The target was a ribosomal protein eL8/eL30/eS12/Gadd45 domain-containing protein.

Target sequence: MFLVTAQLCILVLHEGKTLASVRSTMTGETVNPKAYPLADAQLSITILDLVQQAANYKQLKKGANEATKTLNRGISEFVVMAADTEPLEILLHLPLLAEDKNVPYVFVPSKQALGRACGVTRPVIACSVTTNEGSQLKSQIQQLKDAIEKLLI

Starting minibinder sequence: SPVERQIAALLAEFLQVVRAFEQSEDEEEEDALMQRVIDLVIEMHAKGLSSEALYELYVIWAEAVKRKGQ

Backbone model:
């Protein structure tokens, strides 16, 4: 019983020392430092506008699990996450998956604003803009992907 | 302690859920298992598991999702 748990605890704590200093700075901050890259105010407006248009064209999947599936299926153009998600860790597999698939990802400050852009009255913590070769949004999506990629440098 | 025993049970379930997800061929079951991963992490966070420990669980989860998508 404890042996499996002790091995898991040792494995899970192996990374703990490098992240401990980040955790202590996070307790006094308004934005979690792990929410990287964070879009500035102007880019956030552009992202949310495109998310709203993607929802109108049915090129949007809402939710962390739906975004995960779009990444695995190879149909995601980019992923948007909310930096004020608590706990943020429920989103953090998405950057790892997106990097593996060479899909841009970005955080916006507010899950409430992301929910509005998605066309719902509830907060949305993550969404995925999906591929459509015939989409009217193709050039806007590419321009935004380029802008997001510059943040990751 | 009782909290440590509760965390141990949640960690054991997390690993079982991740393994079941990789082996599943049923989309409804996969969706439920994905939701269970989120719920387990939220519960472990509420019981005081550190951000470093939670992140390591999400590395494990991300690797399992990658393997399933191959």

All structures and binding effects described here were computed, and confirming them would take experiments.

## Leu11→Met/Val65→Tyr

In the Leu11→Met/Val65→Tyr variant, the binder's predicted hold on the target was far weaker. In the starting design, which remained the baseline, Leu11 on helix 1 lay against target Leu8. Val65 on helix 3 nestled against target Thr68 and Leu97, with a backbone hydrogen bond to Asn72. The variant could not be placed reliably on the target. Tyrosine may have been too large for valine's space, but the two changes could not be judged separately.

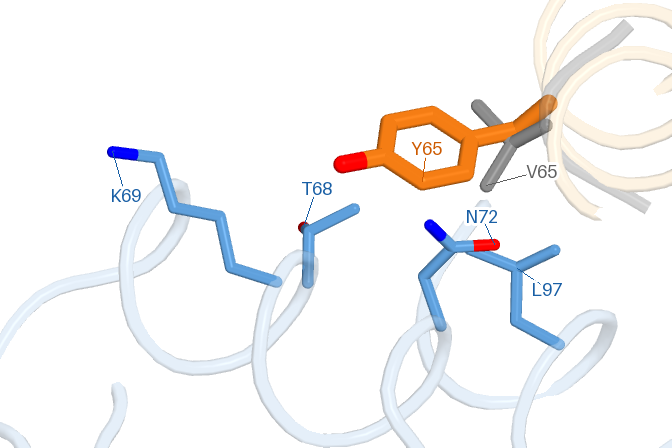
Val65→Tyr on the baseline pose, with the old side chain gray, the new one orange, and target Thr68, Lys69, Asn72 and Leu97 blue. The close-ups each come from a single predicted structure, whose polar contacts are dashed; the discussion ignores those that don't recur across predictions.

## Tyr55→Leu/Trp61→Asn

Variant Tyr55→Leu/Trp61→Asn, modelled against the target, showed a large loss in affinity. On helix 3, Tyr55 had rested on target Leu92 and Trp61 on target His93. Without those rings, no dependable binding arrangement emerged. Leucine and the small, polar asparagine both offer less surface for packing, so either change could have been responsible.

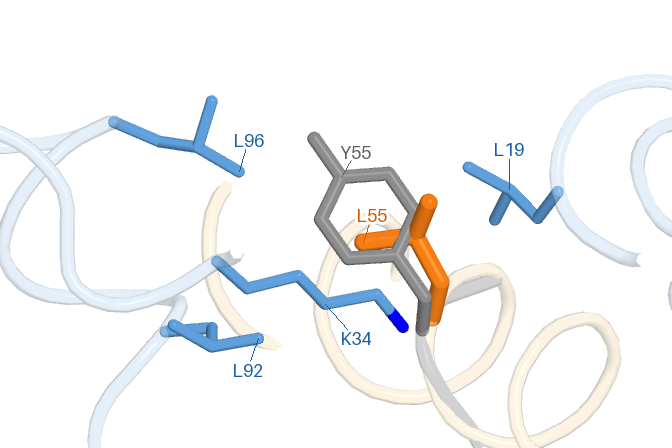
Tyr55→Leu on the baseline pose, near target Leu19, Lys34, Leu92 and Leu96.

## Lys66→His

The Lys66→His variant was dropped, as it was predicted to bind far worse. Lys66 on helix 3 had stretched along target Leu97 and Asp100, whereas histidine made only a hydrogen bond to Asp100. The binder shifted, parting its Ile38 from target Ile90 and its Ala62 from target Leu96. A shorter, mostly neutral ring probably suited this acidic spot less than lysine's long, positively charged chain.

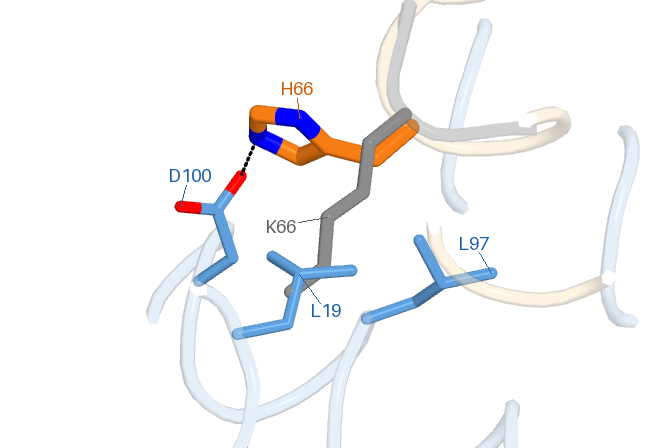
Lys66→His with target Leu19, Leu97 and Asp100, the old binder overlaid on the new pose.

## Met34→Ile/Lys66→Tyr

With Met34→Ile/Lys66→Tyr, the binder's computed hold was much weaker. Met34 on helix 2 had spanned target Asn65, Thr68 and Lys69, but the variant gave no trustworthy complex to compare. Branched isoleucine may have lacked methionine's reach, and tyrosine removed the positive charge beside target Asp100. Their separate costs were unknown.

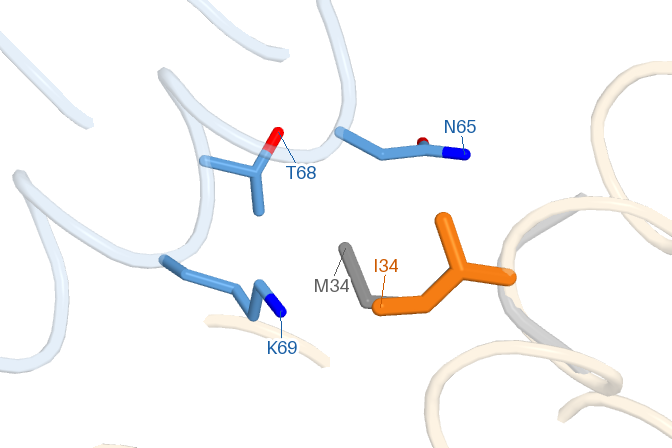
Met34→Ile on the baseline pose, beside target Asn65, Thr68 and Lys69.

## Glu52→Ala/Glu56→Arg

Variant Glu52→Ala/Glu56→Arg showed essentially no change in predicted affinity and was not kept. On helix 3, Glu52 had lacked a steady partner, and alanine only grazed target Glu15 and Leu19. Glu56 had brushed target Leu11, while arginine lay against target Glu15 and formed a salt bridge with it. Exposed charges give up favorable contact with water when they pair, which may have cancelled the benefit.

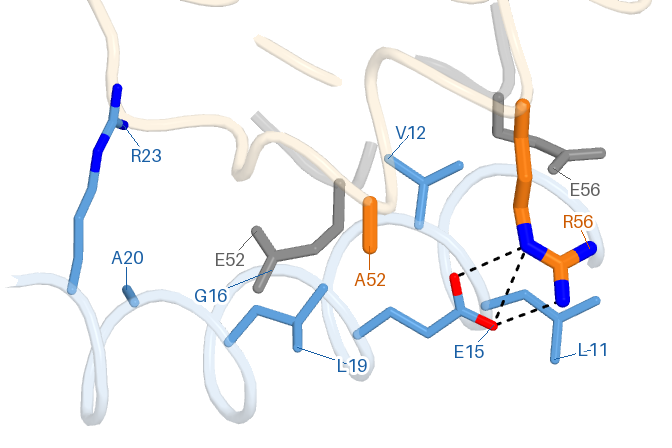
Glu52→Ala/Glu56→Arg with nearby target residues, including Leu11, Glu15 and Leu19.

## Ser51→Tyr/Leu57→Met

The Ser51→Tyr/Leu57→Met variant was discarded, with far poorer predicted binding. Ser51, early in helix 3, had hydrogen-bonded to target Glu89. Tyrosine instead pressed against target Lys34 and Glu89, and the binder moved. Further along the helix, methionine lost Leu57's faint contact with target Leu8. Trading a compact hydrogen bond for a bulky ring was a plausible cause, though it was not tested alone.

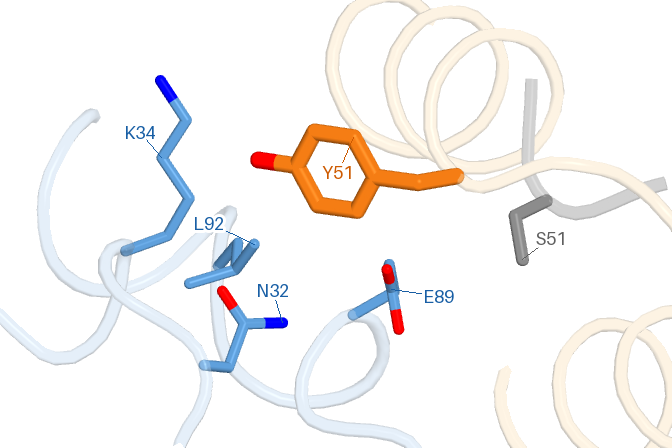
Ser51→Tyr among target Asn32, Lys34, Glu89 and Leu92.

## Leu11→Met/Ala53→Leu

In the Leu11→Met/Ala53→Leu variant, the modelled hold was about unchanged, and the baseline stood. Met11 gave up leucine's contact with target Leu8, and position 53 on helix 3 had no lasting partner before or after. The Leu8 contact therefore seemed dispensable, which pointed to Val65→Tyr as the likelier source of the first variant's loss.

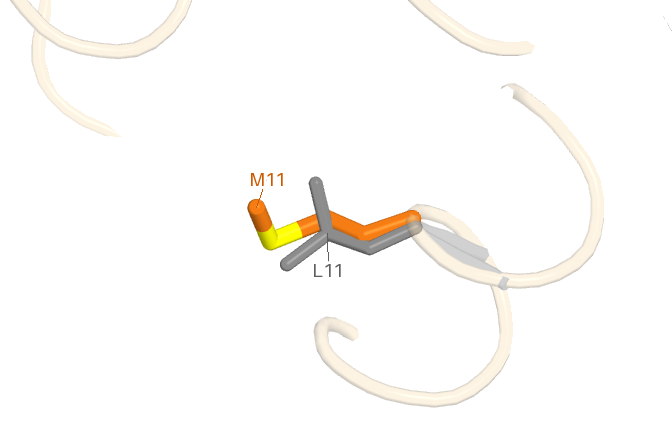
Leu11→Met, the old binder overlaid on the new pose, with no target residue close enough to draw.

## Glu4→Asp/Ile38→Met

Variant Glu4→Asp/Ile38→Met brought a gain in predicted affinity, and both changes entered the baseline. Position 4 on helix 1 made no steady target contact with either side chain. On helix 2, Met38 lay against target Ile90 as isoleucine had, while the binder settled differently. Flexible, unbranched methionine may have fitted this hydrophobic patch more comfortably, but the contacts alone did not explain the gain or assign it to one change.

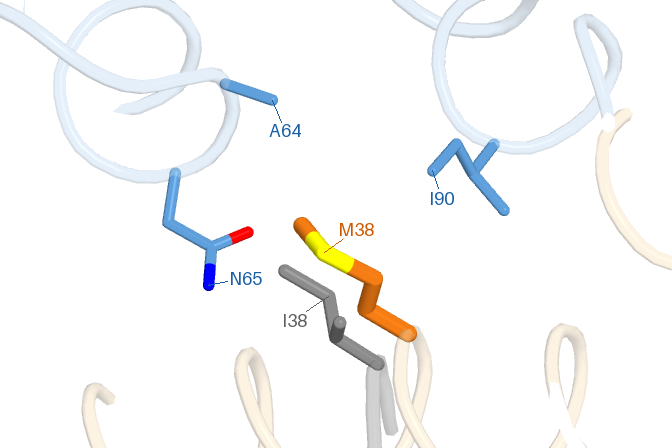
Ile38→Met beside target Ala64, Asn65 and Ile90.

## Met34→His/Gly48→Arg

The Met34→His/Gly48→Arg variant was dropped, being predicted to bind worse than the new baseline. His34 kept methionine's contacts with target Asn65 and Thr68 and added a hydrogen bond to Asn65, but no longer reached Lys69. As the binder shifted, its Gln35 lost a hydrogen bond to target Asn65 and its Val65 left target Leu97. Binder loop position 48 had no steady partner in either form. A flexible, nonpolar chain thus seemed preferable at 34, although replacing a loop glycine could also have mattered.

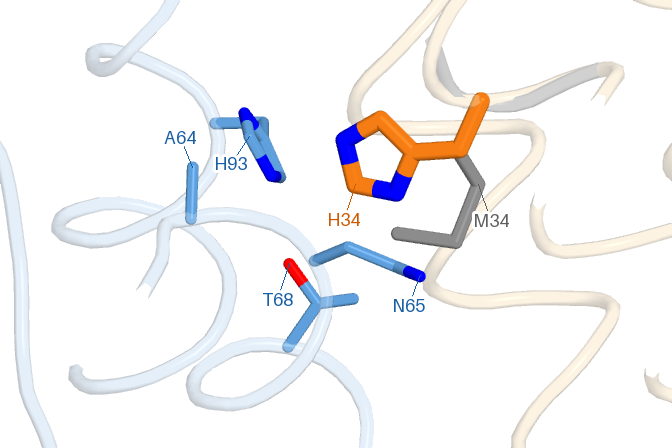
Met34→His with target Ala64, Asn65, Thr68 and His93, the old binder overlaid on the new pose.

## Tyr55→Trp/Tyr58→Phe

In the Tyr55→Trp/Tyr58→Phe variant, the expected hold on the target was far weaker. Binder Tyr55 had only skimmed target Lys34 and Glu89 in this baseline, and tryptophan found no stable contact. Tyr58 on helix 3 had leaned on target Glu89 and His93, whereas phenylalanine met Leu92 in an altered pose. Both positions stayed aromatic, yet the larger ring, the missing hydroxyl or both apparently disturbed the fit.

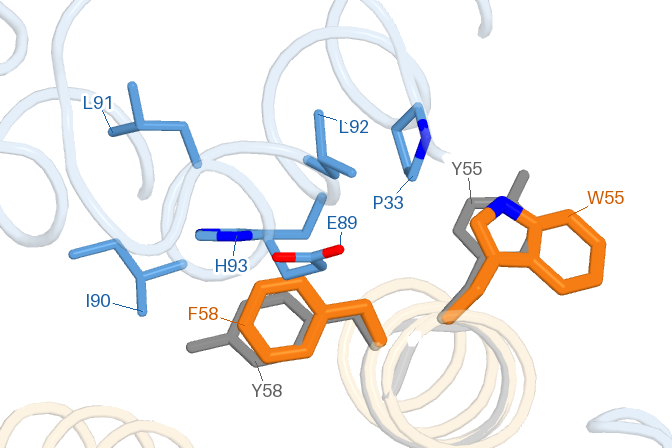
Tyr55→Trp/Tyr58→Phe with target Pro33 and Glu89 through His93, the old binder overlaid on the new pose.

## Ser50→Pro

Variant Ser50→Pro, modelled against the target, showed no real change in affinity and was set aside. Neither residue engaged the target from this loop before helix 3, although the pose shifted. Proline restricts the backbone, and the loop appeared to tolerate that.

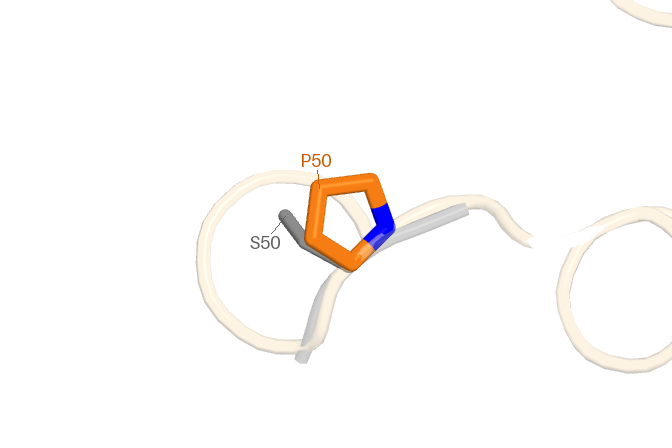
Ser50→Pro, the old binder overlaid on the new pose, with no target residue within drawing range.

## Ala62→Tyr

The Ala62→Tyr variant was a keeper, predicted to bind better, and became the baseline. Ala62 on helix 3 had touched target His93 and Leu96. Tyrosine kept both, extended to Leu97 and Asp100, and hydrogen-bonded to Asp100. In the adjusted pose, binder Lys66 left target Leu97 and gained a salt bridge with Asp100. Tyrosine probably suited the site because its ring could cover the leucines while its hydroxyl met the neighboring acid.

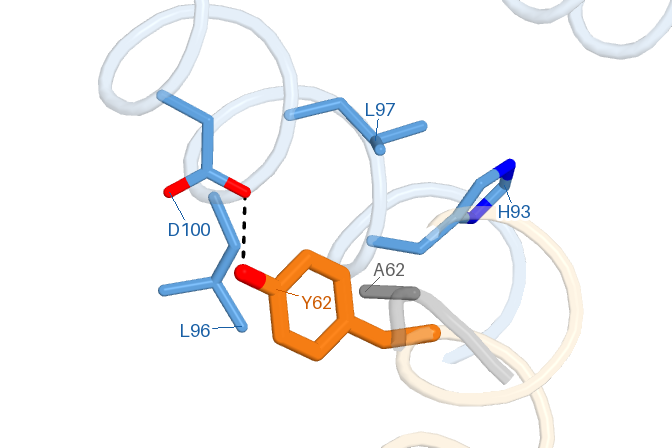
Ala62→Tyr with target His93, Leu96, Leu97 and Asp100.

## Ser50→Pro/Tyr58→Ala

With Ser50→Pro/Tyr58→Ala, the binder's predicted hold was stronger, and both changes were carried forward. Binder position 50 still had no steady partner. Tyr58 had pressed on target Glu89 and His93, while alanine only brushed these and Leu92. The binder moved, losing the salt bridge from its Glu27 to target Lys69 and the hydrogen bond from its Gln35 to target Asn65, but also separating its Asp31 from the like-charged target Glu66.

Since proline alone had been neutral on an earlier baseline, alanine was the likelier contributor. Removing the ring, which phenylalanine had retained, may have let the binder seat better with Tyr62 present and eased the charge repulsion.

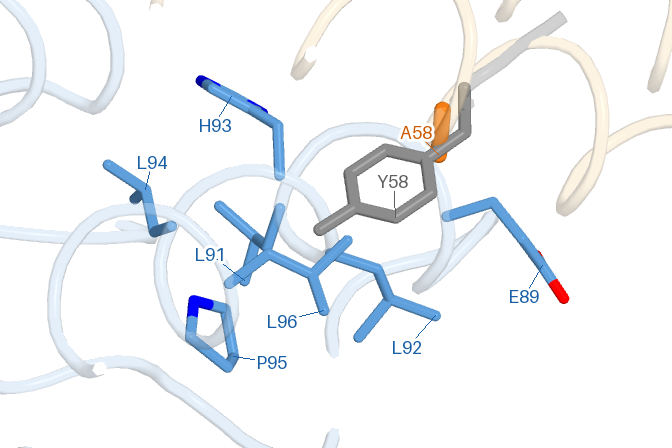
Tyr58→Ala with surrounding target residues, including Glu89, Leu92, His93 and Leu96.

## Ile42→Ser/Val59→Leu

Variant Ile42→Ser/Val59→Leu left computed affinity about level and was not adopted. Ile42 on helix 2 had sat against target Ile90, while serine only grazed Pro87 and Ile90. Binder position 59 stayed in faint contact with target Leu96. As the pose moved, binder Met38 switched from target Ile90 to Ala64, a rearrangement that may have offset the lost hydrophobic packing.

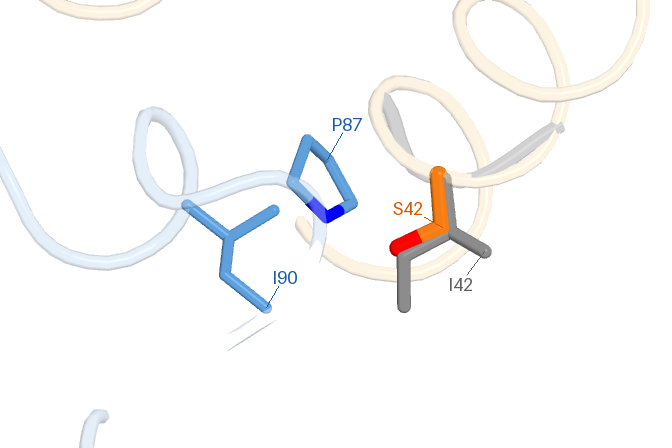
Ile42→Ser with target Pro87 and Ile90, the old binder overlaid on the new pose.

## Met38→Trp/Val65→Arg

The Met38→Trp/Val65→Arg variant was dropped, with far worse binding expected. Binder Met38 had rested on target Ile90, and Val65 had met target Thr68 while hydrogen-bonding through the backbone to Asn72. No reliable complex emerged afterward. Both replacements were larger, and arginine brought positive charge toward a target helix bearing Lys69 and Arg73, so crowding and repulsion were both possible causes.

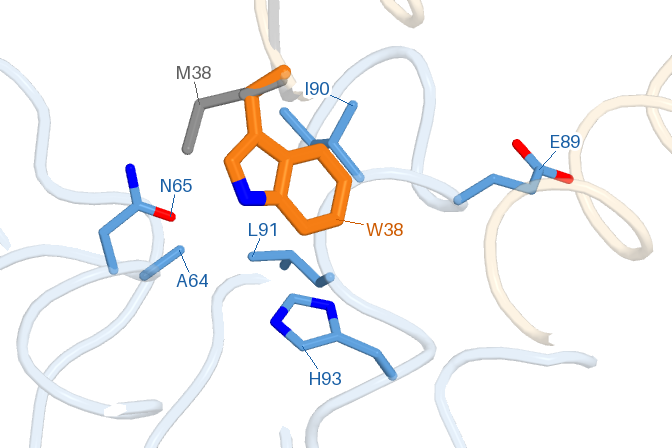
Met38→Trp on the baseline pose, with target residues including Ala64, Asn65, Ile90 and His93.

## Glu27→Asp

In the Glu27→Asp variant, the predicted hold was essentially unchanged, so the baseline kept glutamate. Glu27 on helix 2 had formed a salt bridge with target Arg73. The shorter aspartate made no steady contact in a shifted pose, suggesting that this bridge had contributed little.

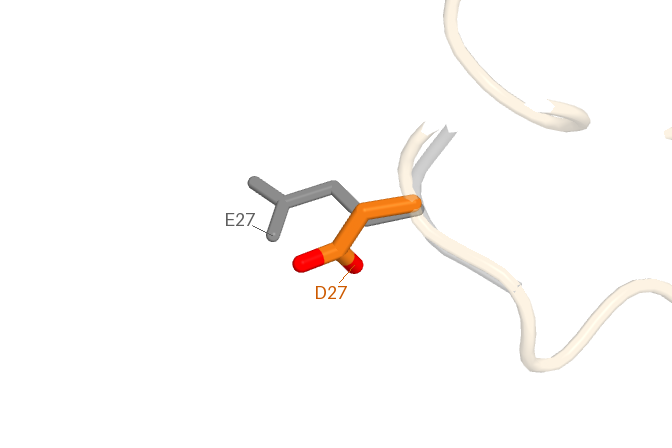
Glu27→Asp, the old binder overlaid on the new pose, with no target residue near enough to show.

## Gln35→Arg

Variant Gln35→Arg produced no appreciable change in modelled affinity and was not retained. On helix 2, glutamine and arginine alike made only glancing contact with target Asn65. The added length and charge apparently found nothing useful to pair with.

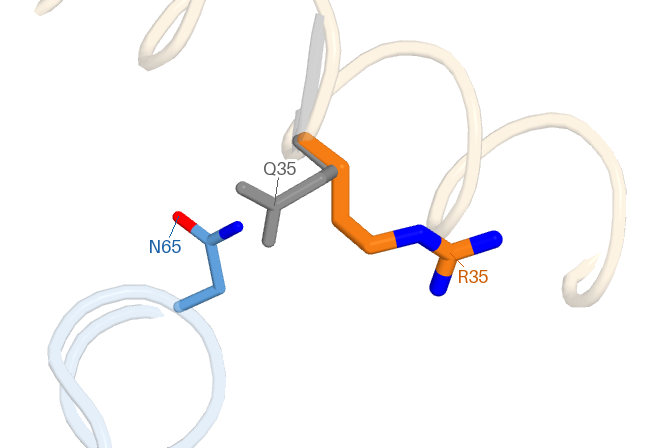
Gln35→Arg beside target Asn65.

## Asp4→Glu/Gln6→Glu

The Asp4→Glu/Gln6→Glu variant offered neither gain nor loss in predicted binding, and the baseline stood. Neither helix 1 position had been in steady contact, and Glu6 remained free, but Glu4 now reached target Leu13. Binder Leu11 also met target Leu8, and binder Leu15 met target Met1 and Thr5. These extra contacts seemed to count for little. Restoring Glu4 without evident cost also suggested that Met38 had driven the earlier Glu4→Asp/Ile38→Met gain.

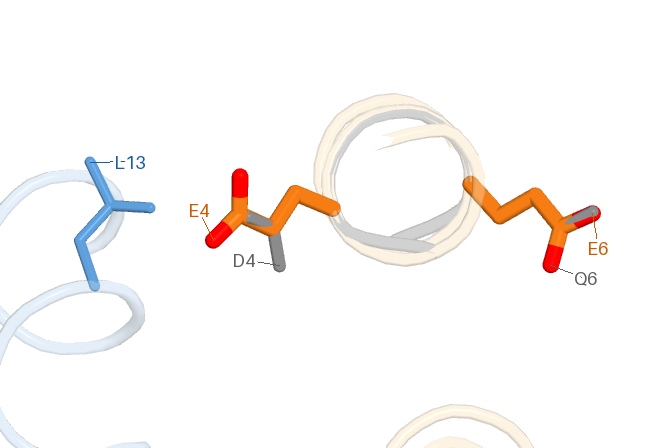
Asp4→Glu/Gln6→Glu with target Leu13, the old binder overlaid on the new pose.

## Glu25→Asp

In the Glu25→Asp variant, the computed hold stayed about the same, and the change was not kept. This binder loop position had no steady partner with either acid. A shift in pose brought binder Ala58 against target Leu92, without apparent benefit.

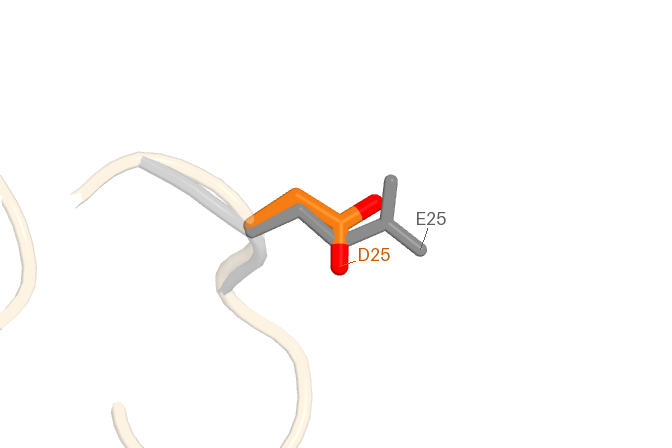
Glu25→Asp, the old binder overlaid on the new pose, with no target residue close enough to include.

## What the predictions favored

The best design carried Glu4→Asp/Ile38→Met/Ser50→Pro/Tyr58→Ala/Ala62→Tyr. It was predicted to bind far better than the starting design, through a confidently modelled interface.

Final sequence: SPVDRQIAALLAEFLQVVRAFEQSEDEEEEDALMQRVMDLVIEMHAKGLPSEALYELAVIWYEAVKRKGQ

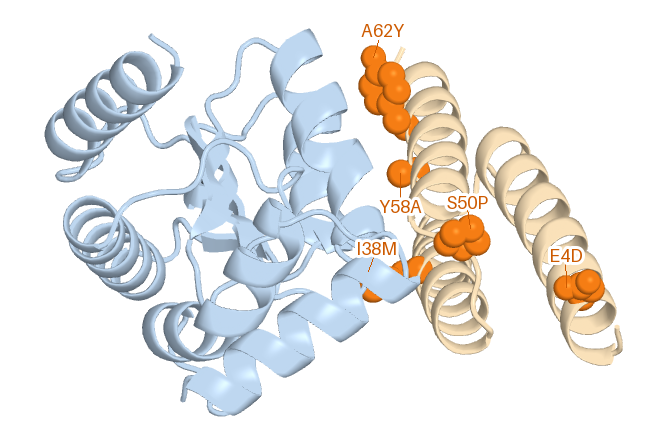
The whole final complex, with the target pale blue, the binder pale orange and the side chains that differ from the start as orange spheres.

The predictions favored an interface carried by binder helices 2 and 3. On helix 2, flexible nonpolar chains appeared to fit best, with Met34 across target Asn65, Thr68 and Lys69, and Met38 joining Val41 and Ile42 around target Ile90. Binder His45 rested on target Pro87, while Asp31 and Glu27 paired with target Lys69 and Arg73, respectively. Binder positions 27 and 42 tolerated shorter side chains.

On helix 3, the predictions favored tyrosine at 62, covering target His93, Leu96 and Leu97 and hydrogen-bonding to Asp100, with a long, positive lysine at 66 meeting the same acid. Alongside these, they favored a small residue at 58. Binder Leu54, Tyr55 and Trp61 lay against target Glu89, Leu92 and His93, respectively, and compact Val65 sat by target Thr68 and Asn72.

The clearest binder change to avoid was histidine at 66. Predicted losses also accompanied bulky residues at 51 or 65, tryptophan at 38, phenylalanine at 58, tyrosine at 66, and replacement of Met34, Tyr55 or Trp61, though all of these came in pairs that left individual blame uncertain. Extra contacts with the target's N-terminal stretch, even a salt bridge, brought no predicted gain. Overall, the predictions favored side chains sized to fit the target surface from Asn65 to Asn72 and from Glu89 to Asp100.